# Designing a minibinder against an NTF2 family protein

The target, a nuclear transport factor 2 family protein from Actinomycetota, posed a problem of mixed chemistry. Its site combined leucines, methionines and aromatic rings with polar side chains and loop backbone. A binder had to cover the oily surface without stranding polar groups that had been bonded to water.

Target sequence: MSSADEGAIRALVVAYAELLDAGDLDSVAGLFEHGEFHSGHQGTVRRGRDEVRRMYDAVVLYDDGTPRTKHVLGNLVVDIDRDCASATASCTFTVMQAAPGAALQPVLAGRYVDRFARDRSDGPWHFAVRTVYPELMGDLSTHMGRR

Starting 94-residue binder: GISEEVDELLDRAIEVYDKIEENGGEDEELIKELRELLNEILRILFDAIVNGESIVVEDEDDDVISIEDFIFVVVNLTPSGDFEKILEFLDLLR

Predicted structure:
């Protein structure tokens, strides 16, 4: 049992949300250099940094360099295998957004289901797979096309 | 294939977008209408994907494009993106 390992895994889950909200799309993709990003409903797979980065090619960042979002994470559960070489996590997410001229509002909610690995017992943990299940969509009619 | 409802909504959305561009891009009533049309299209597609329906889009030059990835990006990150980009991507559904 290792609280340091649980802390590292929690940090990876949080890093995705923080980097994305910061508009650091290169670092978001970097989290998956040795992993995959899966769409949960249709089962598509993006493998490695470059394929994950291309998913965000359509993202428009506002003048402050961010997508003006806040990812709110909840219900986080982490389970580390006995050998401490693999782990899973799951959580819910809600994406809040305040586009210019619009109120802060929820735009998407769903779940992340994650697997993690490390190559060495003293090496860093990394995402092996993130699977995203979008589940609830907000009302987007108040802020599309705003700059 | 998309539903006839989505196809009709997209035709109207493109017509409204063209009118906005003809009027210099500042007609607030048409912009509101376009936002509502796009939101309705995206909700129909989102509900279909969440309920396990398969939506397959093929570009003449490319393999299957994941509509879930498109919706994830539009809904999650840039719902305020360029109307033209949103319409171009949705037009691939046809």
């Amino acid at each position: 049992m290792s609280s340091a390992d649980e802390g590292a895994i929690r940090a990876l889950v949080v890093a995705y949300a923080e980097l994305l909200d910061a508009g650091d799309l290169d670092s978001v993709a970097g989290l998956f250099e040795h992993g995959e990003f899966h769409s949960g409903h249709q089962g598509t797979v993006r493998r490695g940094r470059d394929e994950v980065r291309r998913m965000y090619d359509a993202v428009v960042l506002y003048d402050d360099g961010t997508p003006r979002t806040k990812h709110v994470l909840g219900n986080l559960v982490v389970d580390i295998d006995r050998d401490c070489a693999s782990a899973t996590a799951s959580c819910t997410f809600t994406v809040m957004q305040a586009a210019p001229g619009a109120a802060l509002q929820p735009v998407l909610a769903g779940r992340y289901v994650d697997r993690f690995a490390r190559d060495r017992s003293d090496g860093p943990w990394h995402f092996a797979v993130r699977t995203v299940y979008p589940e609830l969509m907000g009302d987007l009619s108040t802020h599309m096309g705003r700059r | 294939g998309i539903s006839e409802e989505v196809d009709e909504l997209l035709d109207r959305a493109i017509e409204v977008y063209d009118k906005i561009e003809e009027n210099g891009g500042e007609d607030e009533e048409l912009i509101k209408e376009l936002r509502e049309l796009l939101n309705e299209i995206l909700r129909i597609l989102f509900d279909a994907i969440v309920n396990g329906e398969s939506i397959v889009v093929e570009d003449e030059d490319d393999d299957v494009i994941s509509i879930e990835d498109f919706i994830f990006v539009v809904v999650n990150l840039t719902p305020s993106g360029d109307f033209e980009k949103i319409l171009e991507f949705l037009d691939l559904l046809r």

The starting binder engaged the site mainly through its second and third helices and the loop after the third. All structures and binding changes here were computed, not measured.

## F46H + N76D + L77F

Honestly, the F46H + N76D + L77F mutant looked like a step backward in predicted binding. In the binder's second helix, His46 bonded to the target's Glu135 backbone but lost the packing Phe46 had made on Leu108 and Leu136. Binder Asp76 had no steady partner, and Phe77 gave up the leucine's contacts with target Leu20, Tyr56 and Val59. Lost hydrophobic contact probably outweighed the new bond.

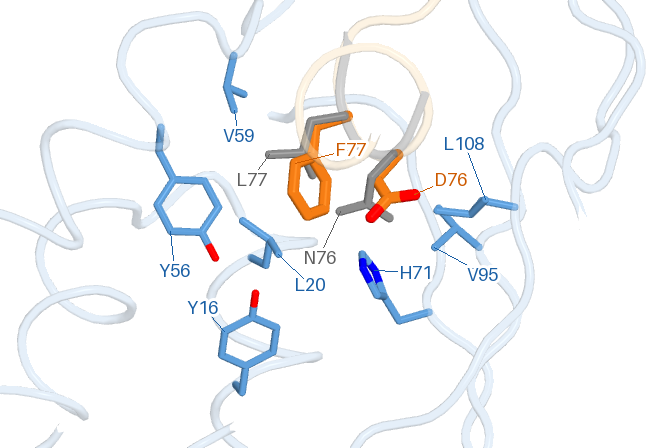
L77F and N76D near target Leu20, Tyr56, Val59 and Leu108, with old side chains gray, new ones orange and target residues blue. Only one of the repeated predictions is pictured each time, with dashes for its possible hydrogen bonds; the text goes by what most predictions agree on, which may be fewer bonds.

## D69I + V75D + F83I

Taken as a set, D69I + V75D + F83I appeared to disfavor binding in the model. In the binder's third helix, Ile69 added packing but sacrificed the salt bridge to target Arg46. Asp75 put a charge against target Leu108 and Leu140, a likely desolvation cost. Binder Ile83 kept the phenylalanine's partners.

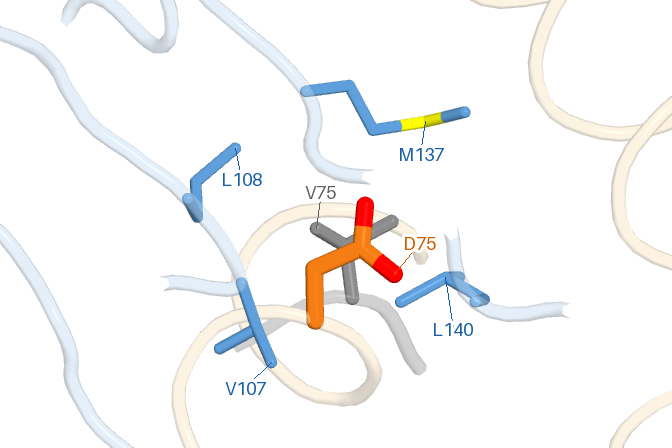
V75D beside target Val107, Leu108, Met137 and Leu140.

## S66T + I67E + N76E

In a word, the prediction for S66T + I67E + N76E was neutral. Binder Thr66 gained a hydrogen bond to target Arg46, while binder Glu68 lost bonds to the His41 and Gln42 backbone, perhaps an even trade. Glu67 still only grazed target Gln42, and Glu76 packed on Leu108 as the asparagine had. The starting binder remained the best design so far.

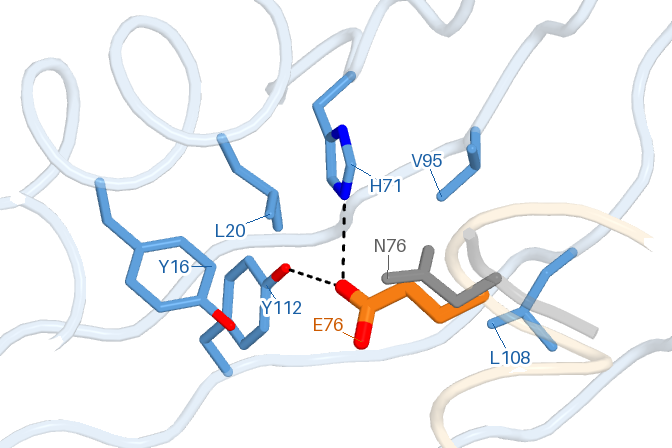
N76E near target His71, Val95 and Leu108.

## V75I + N76E

The V75I + N76E mutant was predicted to bind the target better and became the best design so far. Binder Ile75 lost target Val107 but kept Leu108, Met137 and Leu140. Glu76 now hydrogen-bonded to target His71 and packed on Val95, beyond the asparagine's reach. Glu76 had made no such bond in the preceding mutant, so its benefit apparently depended on its neighbors.

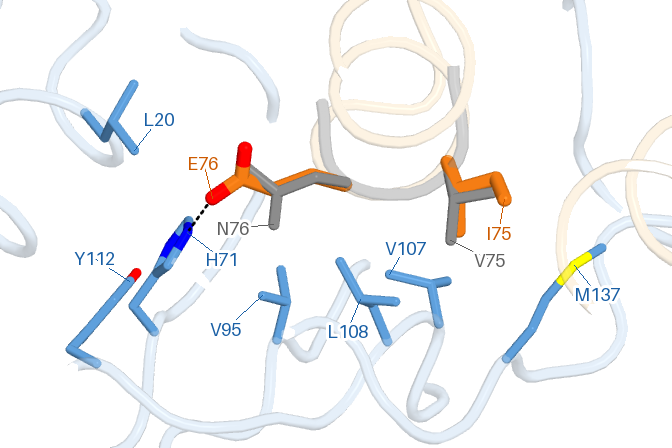
N76E and V75I with target His71, Val95, Leu108 and Met137.

## R35H + V73I + T78V

R35H + V73I + T78V sharply reduced predicted affinity, and the binder shifted on the site. Its His35 lost the arginine's bond to the target's Met144 backbone, and Ile73 lost the valine's contact with Tyr56. In the binder's loop, Val78 gave up the threonine's bonds to target Tyr62 and Gln97, gaining one to Gly145. The movement made blame hard to assign.

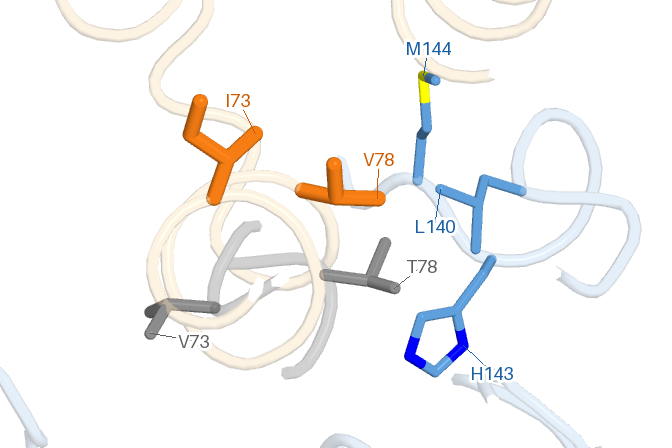
T78V and V73I with target Leu140, His143 and Met144, the old binder laid onto the new pose.

## R43Q + L77G + S80E

Frankly, the R43Q + L77G + S80E mutant looked like a setback in the model. Binder Gln43 kept the arginine's bond to the target's Gly138 backbone but not to Met137. Gly77 removed the side chain that had covered target Leu20, Tyr56, Val59 and Pro67, plausibly a substantial loss. Glu80 abandoned the serine's backbone partners, target Val60 and Leu61, for Arg146.

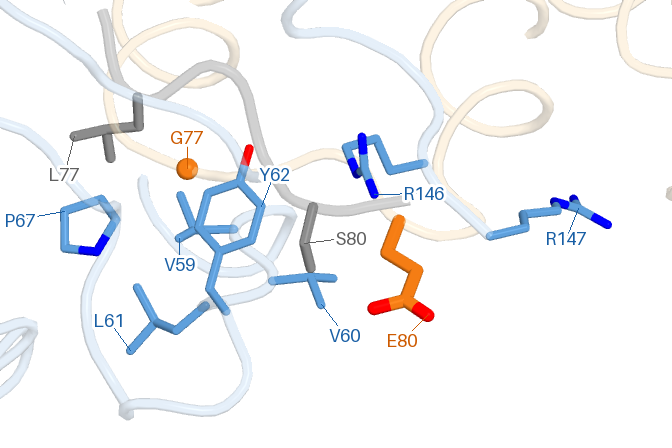
S80E and L77G near target Val59, Val60, Pro67 and Arg146.

## T78S + S80E

Taken as a pair, T78S + S80E appeared to weaken modelled binding. Binder Ser78 kept a backbone bond to target Tyr62 but lost Gln97 and His143. Glu80 again left target Val60 for Arg146, suggesting that a long, charged side chain suited this loop position less well than serine.

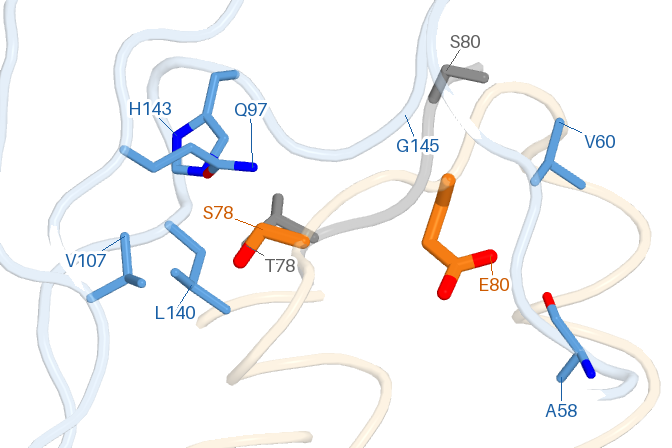
T78S and S80E with target Val60, Gln97 and His143.

## E36D + D82E

The one-word prediction for E36D + D82E was neutral, and the best design so far stayed in place. Binder position 36 only brushed target Ser141 with either side chain, while Glu82 picked up contact with Val60. Both substitutions kept their charge at the interface's edge, where little seemed at stake.

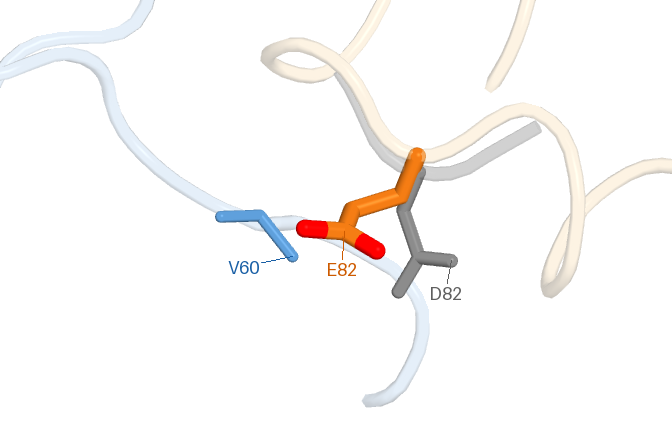
D82E beside target Val60.

## V73M + I75K

The V73M + I75K mutant was predicted to bind far worse, in a shifted pose. Binder Met73 traded target Tyr56 for Ala58. Lys75 bonded to the target's Gly138 backbone but lost Leu108 and Leu140. As with Asp75, a charge probably fitted this hydrophobic patch poorly.

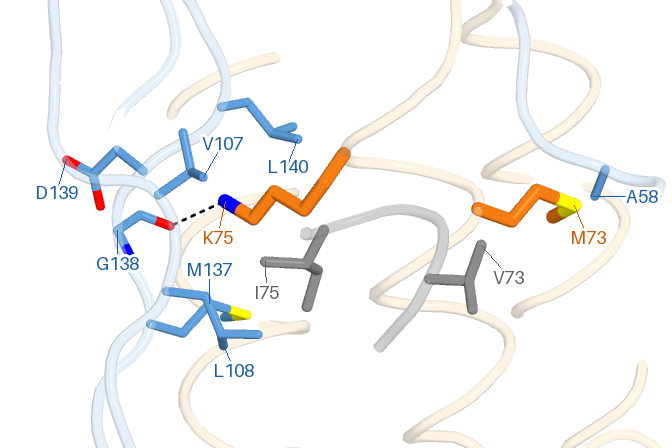
I75K and V73M with target Ala58, Leu108, Gly138 and Leu140.

## L42A + D69L + V73I

L42A + D69L + V73I lowered predicted affinity. Binder Ala42 touched target Met137 in place of Met144, and Ile73 lost Tyr56. Leu69 retained target Met55 but could not pair with Arg46. Both hydrophobic replacements of Asp69 had accompanied declines, hinting that its salt bridge mattered.

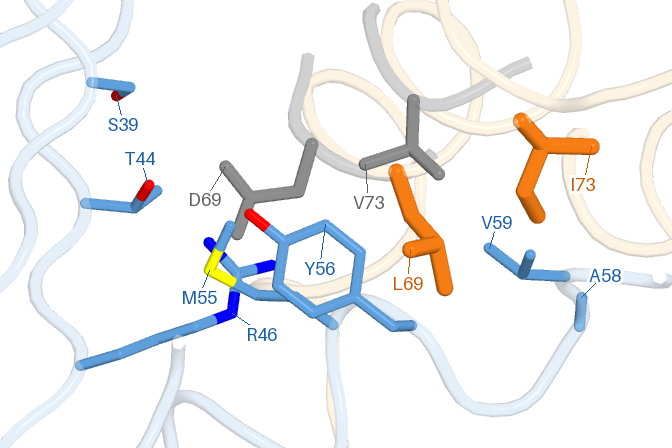
D69L and V73I near target Arg46, Met55 and Tyr56.

## N39H + F46Y + K85Y

Honestly, the N39H + F46Y + K85Y mutant looked like a large step backward in predicted binding. Binder Tyr46 bonded to the target's Pro134 and Glu135 backbone but lost Leu108, Leu136 and Met137, and nearby binder Arg43 lost its backbone partners. His39 kept the bond to target Leu140, and Tyr85 met Ala58. Like His46, the more polar ring may have traded away valuable packing.

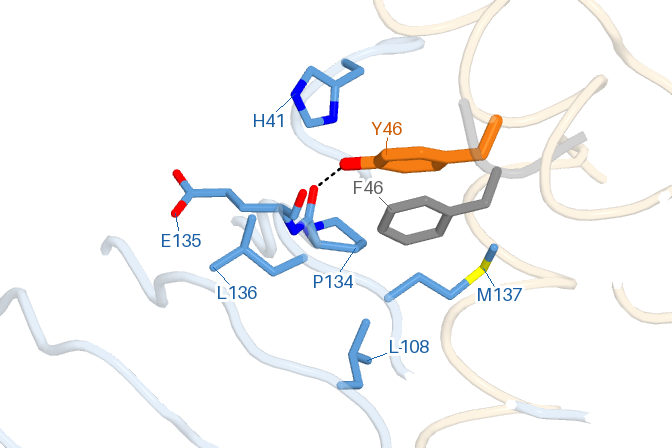
F46Y with target Leu108, Pro134, Glu135 and Met137.

## R43F + V73I + E76D

Taken together, R43F + V73I + E76D appeared to disfavor binding in the model. Binder Phe43 packed on target Met137 but could not replace the arginine's hydrogen bonds. Ile73 exchanged target Tyr56 for Met55 and Val59. The shorter Asp76 still bonded to target His71 but lost Val95 and Leu108, suggesting that glutamate's length was useful too.

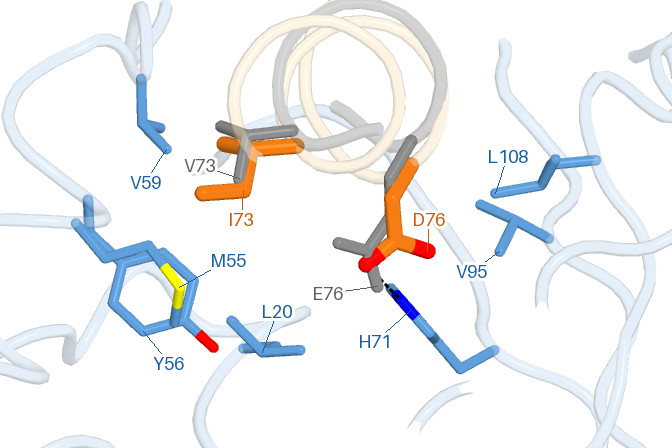
E76D and V73I near target Tyr56, His71, Val95 and Leu108.

## F46G + T78Y

Summed up briefly, the prediction for F46G + T78Y was much worse. The model could not place this binder reliably, so no new contacts could be read. Gly46 removed a broadly packed ring and may have loosened the second helix, while Tyr78 may have crowded the loop.

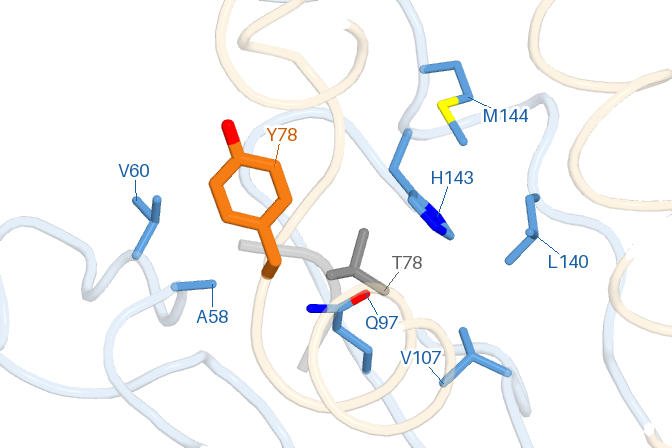
T78Y near target Gln97, His143 and Met144.

## I75A + T78G

The I75A + T78G mutant was expected to bind the target worse. Binder Ala75 kept target Leu108 and Leu140 but lost Met137. Gly78 scarcely reached target Gln97 and His143 and lost the threonine's hydrogen bonds. Both positions probably needed more side chain.

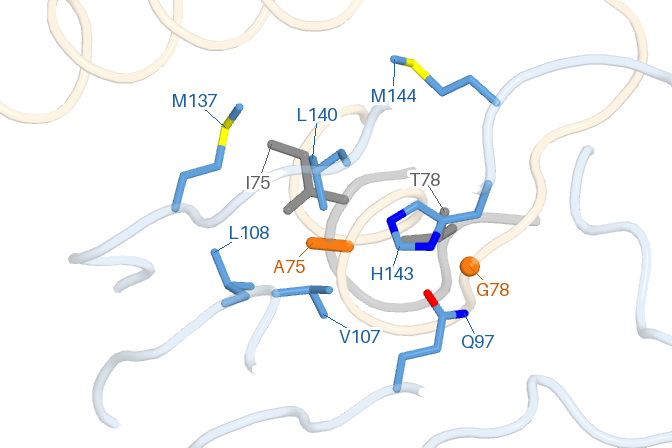
T78G and I75A with target Gln97, Leu108, Met137 and His143.

## T78S + P79A + G81V

T78S + P79A + G81V raised predicted affinity, and this mutant became the best design so far. Binder Ser78 hydrogen-bonded to target Gln97, His143 and Gly145. Ala79 took over the backbone bonds to Tyr62 and Gln97 and packed on Ala99, while Val81 kept the glycine's backbone bond to target Arg146. Removing proline frees a backbone NH, which may have helped the loop resettle. T78S had fared worse alongside S80E, so credit belonged to the combination.

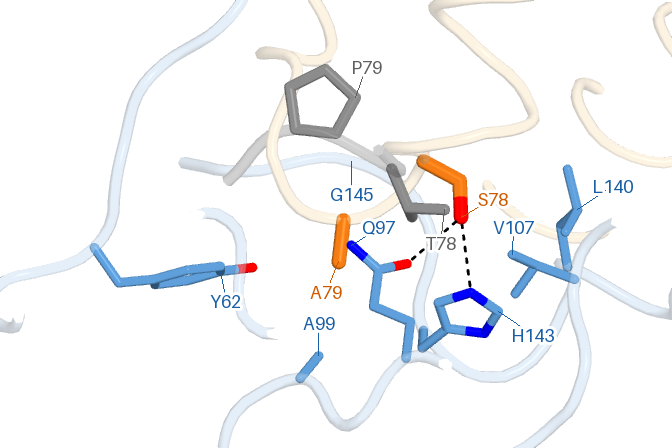
T78S and P79A with target Tyr62, Gln97, Ala99 and His143.

## V75I + N76E + T78S + P79A + G81V

The best design overall carried these five substitutions. It was predicted to bind far better than the starting binder, with a confidently modelled interface.

Final sequence: GISEEVDELLDRAIEVYDKIEENGGEDEELIKELRELLNEILRILFDAIVNGESIVVEDEDDDVISIEDFIFVVIELSASVDFEKILEFLDLLR

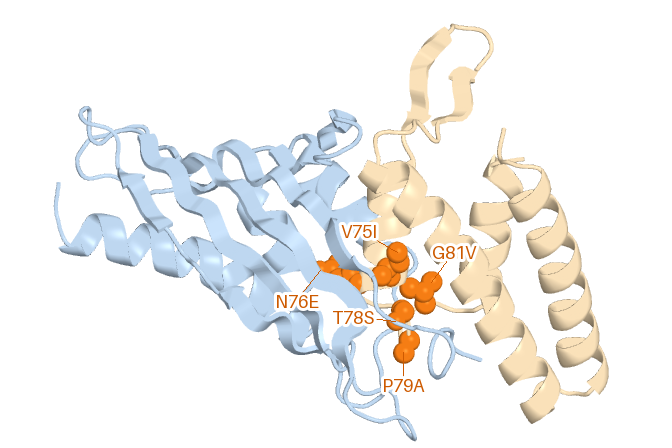
The final complex, with the target pale blue, the binder pale orange and side chains that differ from the start as orange spheres.

## What this target wanted from a binder

The predictions favored a hydrophobic center: binder Phe46 and Ile75 on target Leu108 and Met137, Phe72 on Phe93 and Val132, and Val73 and Leu77 on Tyr56. Around it they favored polar side chains with specific partners: binder Arg43 for the target's Met137 and Gly138 backbone, Asp69 for Arg46, and Glu76 for His71. In the binder's loop they favored small hydroxyl residues at 78 and 80, with Ala79 and Val81 alongside.

Designs scored worse with a polar ring or glycine at binder position 46, a charge or alanine at 75, a hydrophobe at 69, a larger residue at 73, a replacement for Leu77, or glutamate at 80. Every mutant combined substitutions, so these preferences remained inferences.